User: Here are a target and a nanobody designed against it.

Target, a SnoaL-like domain-containing protein from Cyanophyceae: MSTISTQAIATLIANYFAATRAMDVEAWLETFAEDAIDYDPVGGAVLEGHTAIRQFFLSIAGMFETVGLTEEFVHIVDNEVAVKWTGRGIGKNGHEVIFEGIDIFEINAAGKIQTLRAYWNPEVAIAALQR

Starting nanobody: QVQLVESGGGLVQAGGSLRLSCAASGSTDGVIAMGWYRQAPGKQRELVAAILADGRTLYADSVKGRFTISRDNAKNTVYLQMNSLKPGDTAVYYCNLVTYDDGRFYDYWGQGTQVTVSS

How does the nanobody sit?

Expert: The structures and binding outcomes here are all computer predictions, not measurements. Numbering is sequential along each chain, with no antibody scheme.

The nanobody's loops gather around a target helix. I32 in CDR1, A50 and L52 in CDR2, and V98, Y100 and F105 in CDR3 cover target L58, S59, A61, G62 and M63. Nanobody L58 and nearby framework residues meet another helix at target I126 and Q130. D107 in CDR3 forms a salt bridge with target K92.

Each step modifies the running best, and only improvements carry forward.

User: Evaluate D107N: better binder, worse, or equivalent?

Expert: Worse, by prediction. Asparagine still touches target K92 and avoids the like charge of target E65, but the salt bridge becomes a neutral hydrogen bond. The attraction to lysine seems to outweigh the nearby repulsion.

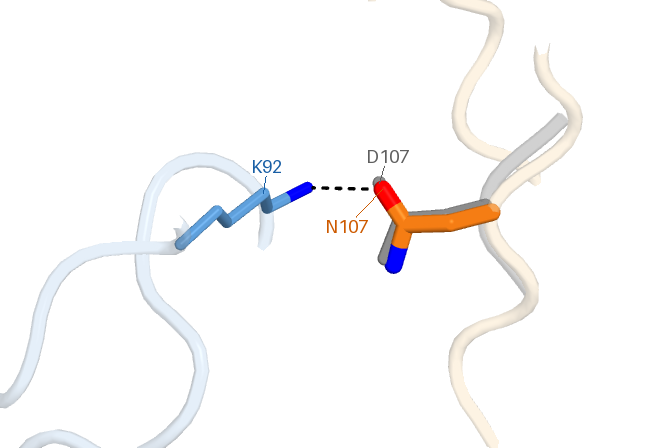
D107N beside target K92, with the old side chain gray, the new one orange and target residues blue. The close-ups each come from a single predicted structure, whose polar contacts are dashed; a bond that most other predictions lack is treated as absent in the text.

User: Is binding diminished by R56A, in CDR2?

Expert: Yes, predicted binding drops sharply. The variant has no reliable pose, although arginine only grazes target F56. So faint a contact does not explain the loss.

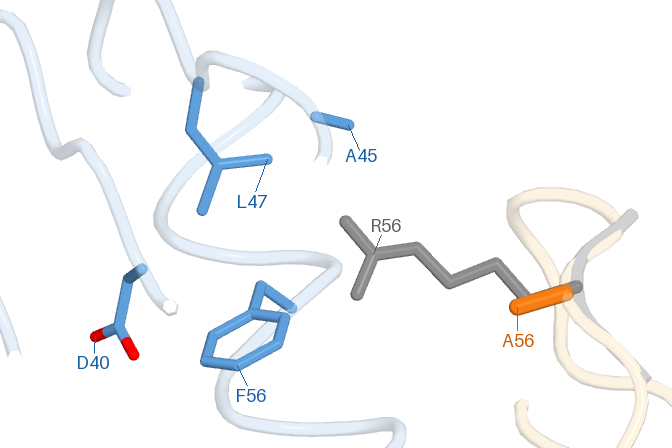
R56A overlaid on the earlier pose, near target D40, A45, L47 and F56.

User: With G30N and I32V in CDR1, does it bind more tightly or more loosely?

Expert: More tightly, as modelled, and this becomes the running best. Position 30 has no stable target contact either way. V32 still lies against target L58, and both it and A53 gain backbone hydrogen bonds to target S59. The smaller side chain may let the loops settle closer, though this step cannot separate the changes.

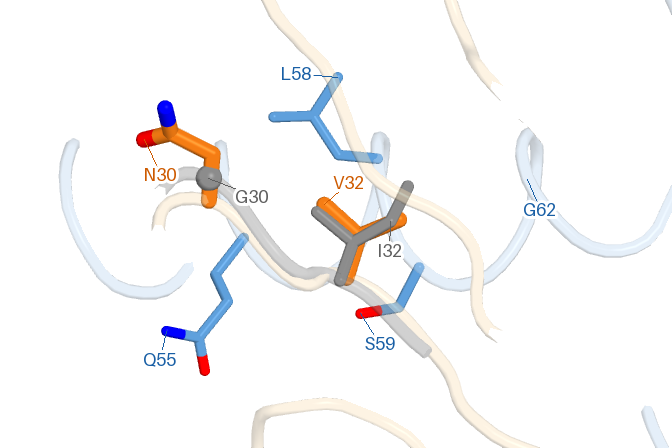
I32V, from the design with G30N, beside target Q55, L58, S59 and G62.

User: How does V32I with R56K rate?

Expert: As a much worse binder, by prediction. In the running best, R56 rests on target F56 and hydrogen-bonds to the backbone of target D40 and A45. Lysine merely brushes target E123. I32 keeps target L58, but the bonds from positions 32 and 53 to target S59 disappear. Either change could be responsible.

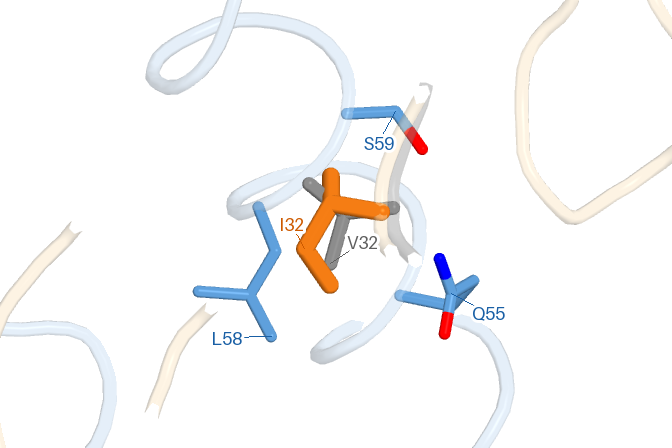
V32I beside target Q55, L58 and S59.

User: Does F105V weaken binding?

Expert: Yes, greatly, in the prediction. The CDR3 phenylalanine spans target M23, L58, A61 and G62, and with valine no dependable pose emerges. A short side chain probably cannot cover that broad, nonpolar patch.

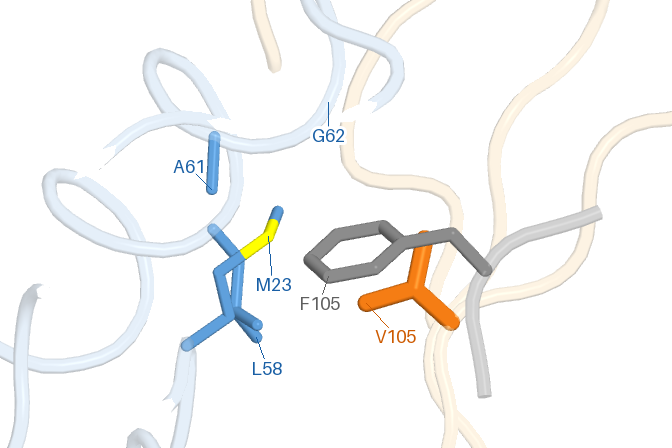
F105V beside target M23, L58, A61 and G62.

User: Is V98N tighter or looser than the running best?

Expert: Far looser, as computed. Asparagine touches target G62 just as valine does, but A53 loses its bond to target S59. Glycine leaves the helix surface open to close packing, and a polar amide there may shed water without finding a partner.

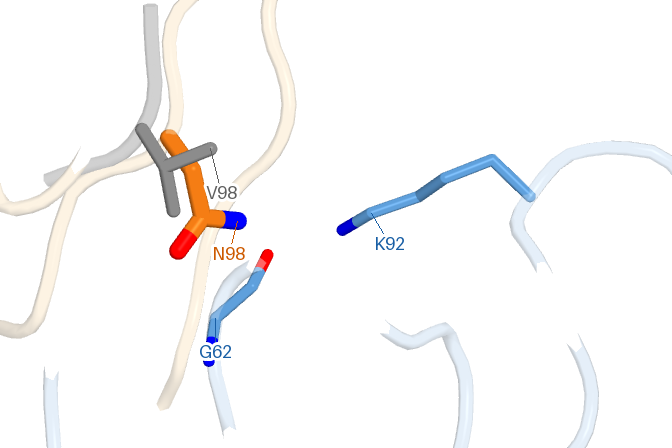
V98N beside target G62 and K92.

User: Evaluate A33L in CDR1 with L58N in CDR2.

Expert: A much worse predicted binder, with no trustworthy pose. A33 lightly touches target S59 and M63, while nanobody L58 rests against target P122 and I126. Leucine might crowd the first site, or asparagine might forfeit nonpolar packing at the second.

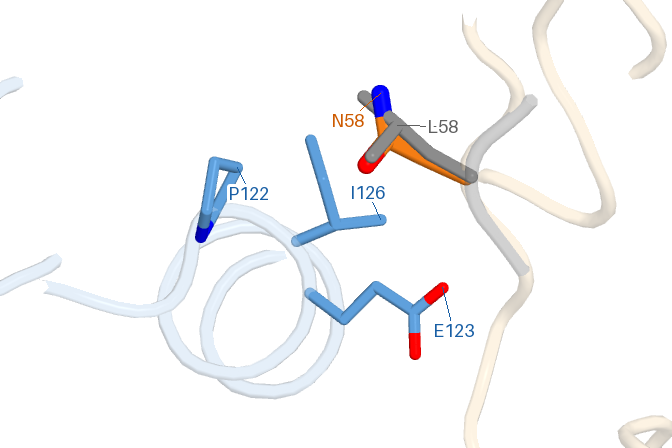
L58N overlaid on the earlier pose, near target P122, E123 and I126.

User: Is binding diminished with R56M?

Expert: No, predicted binding improves, giving a new running best. Methionine gives up arginine's contacts with target D40, A45 and F56 and lies against target P122, while Y59 gains a backbone hydrogen bond to target E123. Given the alanine result, position 56 seems to need reach but not charge.

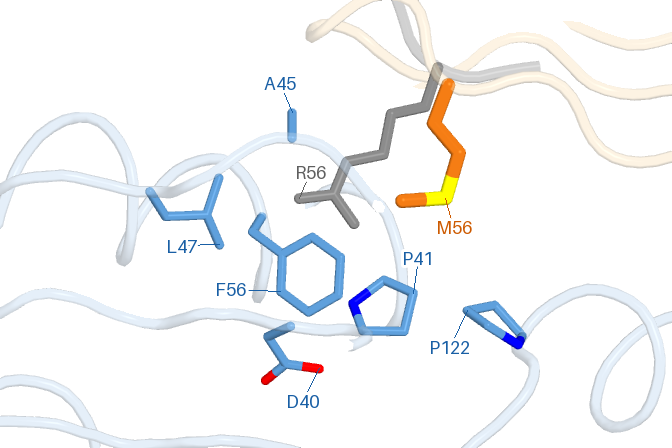
R56M among target D40, P41, A45, L47, F56 and P122.

User: Do T57V and Y100W make it tighter or looser?

Expert: Neither; it is expected to bind about as well, so the running best stays. CDR2 position 57 only skims target E123 with either residue. Tryptophan keeps target L58 but loses tyrosine's contact with target V25, and F105 leaves target M23. The larger ring brings no evident gain.

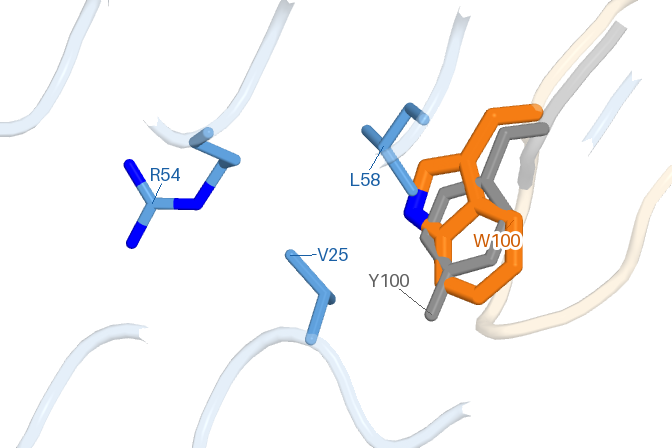
Y100W beside target V25, R54 and L58.

User: Is D107G better, worse, or equivalent?

Expert: Much worse, by prediction. Glycine loses target K92 altogether. Farther away, V32 stops packing against target S59, and nanobody L47 loses a backbone bond to target Q130. Asparagine, which keeps a hydrogen bond, costs less, suggesting that both the contact and the charge matter.

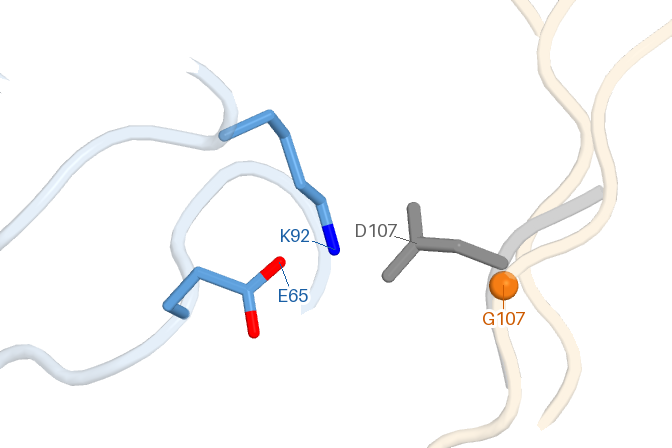
D107G beside target E65 and K92.

User: Do A33V and Y59H diminish binding?

Expert: No, modelled binding is enhanced, and both changes join the running best. Valine turns alanine's glancing touch into packing against target G62 and M63. H59 in CDR2 keeps the backbone bond to target E123.

Nanobody L47, L52 and L58 gain target L129, F56 and M63 respectively, while A50 loses its packing on target M63. Valine plausibly fills spare room, but its share cannot be separated from histidine's.

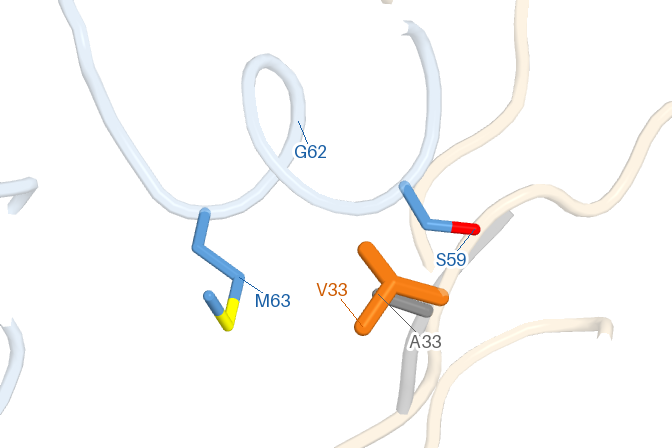
A33V beside target S59, G62 and M63.

User: Does Y100F bind more tightly or more loosely?

Expert: Neither, as predicted, so tyrosine stays. Phenylalanine covers the same target V25 and L58, although nanobody L47 slips off target L129. The ring appears to do the work, with little help from the hydroxyl.

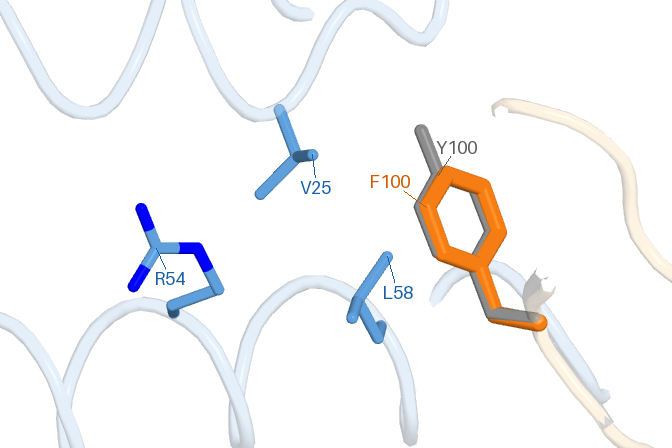
Y100F beside target V25, R54 and L58.

User: Evaluate V32I on its own.

Expert: A far worse binder, as computed. Isoleucine keeps target L58 and the backbone bond to target S59, but its neighbors suffer. V33 loses target G62, L52 loses target F56, and A53 loses its bond to target S59, though A50 regains target M63. The extra carbon seems to prop the loops out of place.

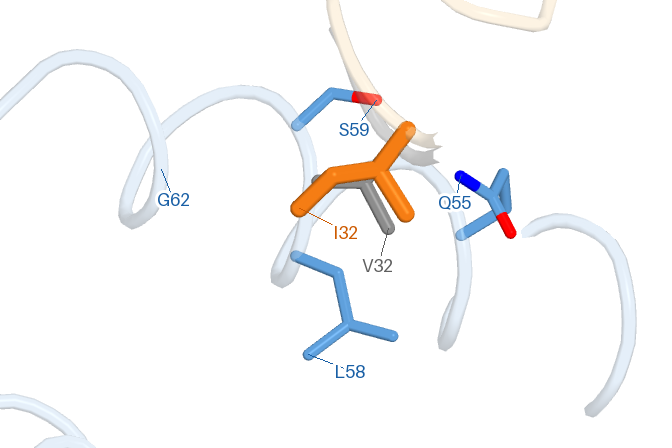
V32I beside target Q55, L58, S59 and G62.

User: Is binding reduced by V98P with Y100W?

Expert: Yes, in the prediction. Proline still meets target G62, and tryptophan meets target V25 and L58. V33, L52 and M56 even gain contacts, so the contacts do not explain the decline. Proline may constrain CDR3 awkwardly, but it is not tested alone.

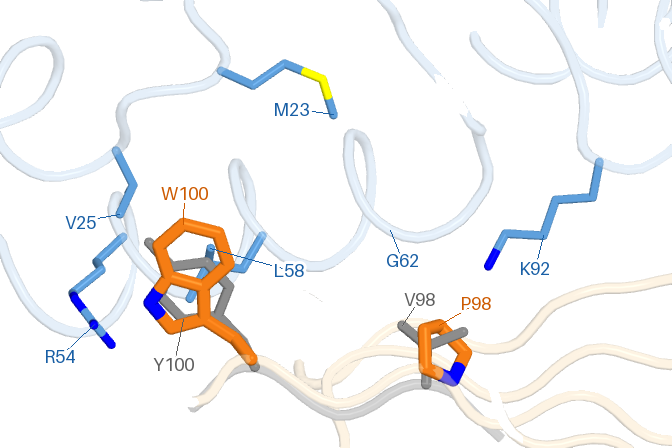
V98P and Y100W among target M23, V25, R54, L58, G62 and K92.

User: Is the variant with A50F and F105W tighter or looser?

Expert: Much looser, as modelled. F50 presses on target M63, which alanine hardly reaches. W105 keeps phenylalanine's partners and adds a hydrogen bond to the backbone of target M23. However, V32 loses its bond to target S59, V33 loses target M63, and E46 loses target Q130. Added bulk at either site may displace the existing fit.

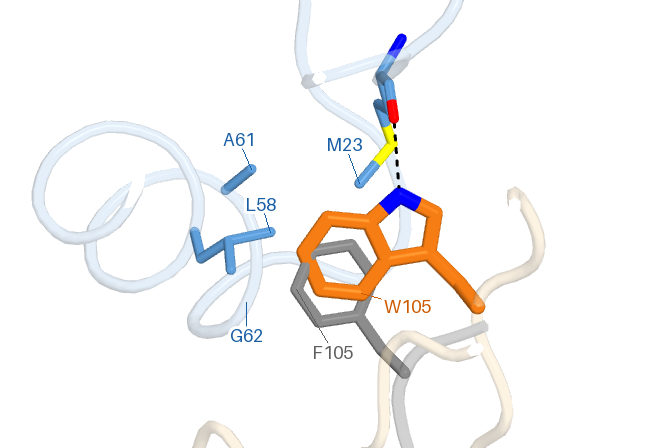
F105W beside target M23, L58, A61 and G62.

User: How does V33I rate?

Expert: Much worse, by prediction. Isoleucine adds target S59 to valine's contacts with target G62 and M63. Yet V32 loses its bond to target S59, and framework E46 and L47 lose target Q130 and I126. Slightly more bulk here seems to shift the whole nanobody.

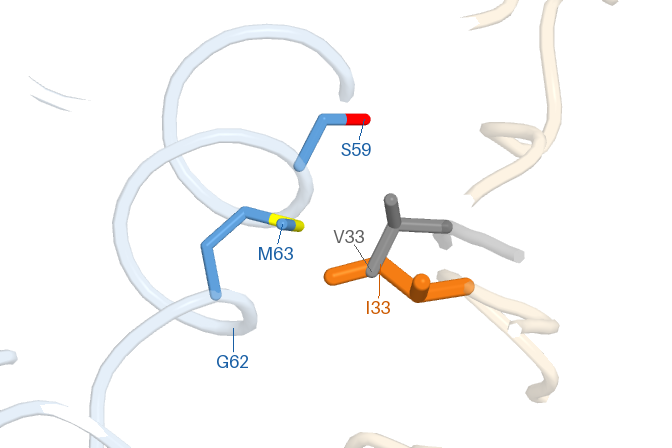
V33I beside target S59, G62 and M63.

User: Does V32T diminish binding?

Expert: No, predicted binding is about the same, and valine stays. Threonine has nearly the same shape and keeps both the packing against target L58 and the backbone bond to target S59. Size appears to matter more than polarity here.

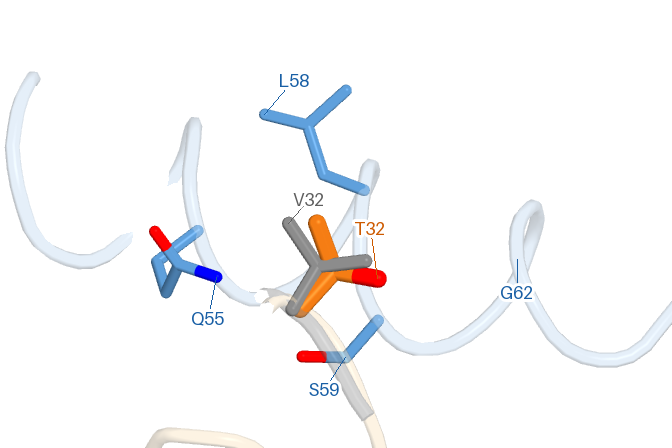
V32T beside target Q55, L58, S59 and G62.

User: Which design is best overall?

Expert: The one carrying G30N, I32V, A33V, R56M and Y59H. It is predicted to bind far better than the start, with a confidently modelled interface.

Its sequence is: QVQLVESGGGLVQAGGSLRLSCAASGSTDNVVVMGWYRQAPGKQRELVAAILADGMTLHADSVKGRFTISRDNAKNTVYLQMNSLKPGDTAVYYCNLVTYDDGRFYDYWGQGTQVTVSS

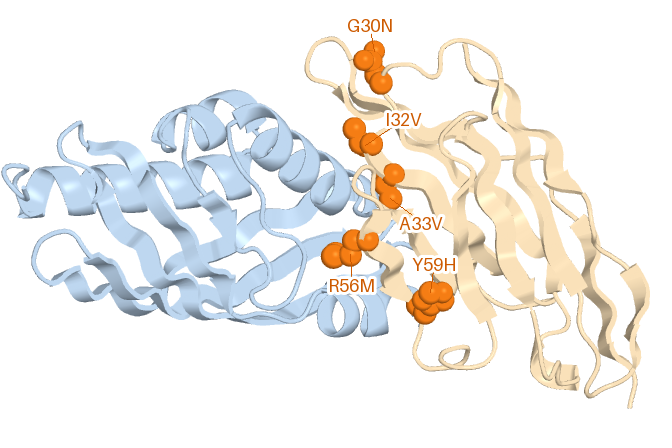
The final complex, with the target pale blue, the nanobody pale orange and side chains that differ from the start as orange spheres.

User: What does this target want from a binder?

Expert: The predictions favor a close, mostly nonpolar fit along the target helix from Q55 to M63. On the nanobody, that means valine or threonine at 32 and valine at 33 and 98, with the backbone bonds from 32 and 53 to target S59 intact. They favor phenylalanine at 105, and either tyrosine or phenylalanine at 100.

Near the target's P122 to Q130 helix, the favored design has methionine at 56 and leucine at 58, with framework contacts to target L129 and Q130. Aspartate at 107 is preferred for pairing with target K92.

The predictions argue against isoleucine at 32 or 33, asparagine at 98, alanine at 56, valine at 105, removing the charge at 107, and enlarging 50 and 105 together. An added contact seems to be worth little if it unseats the ones around it.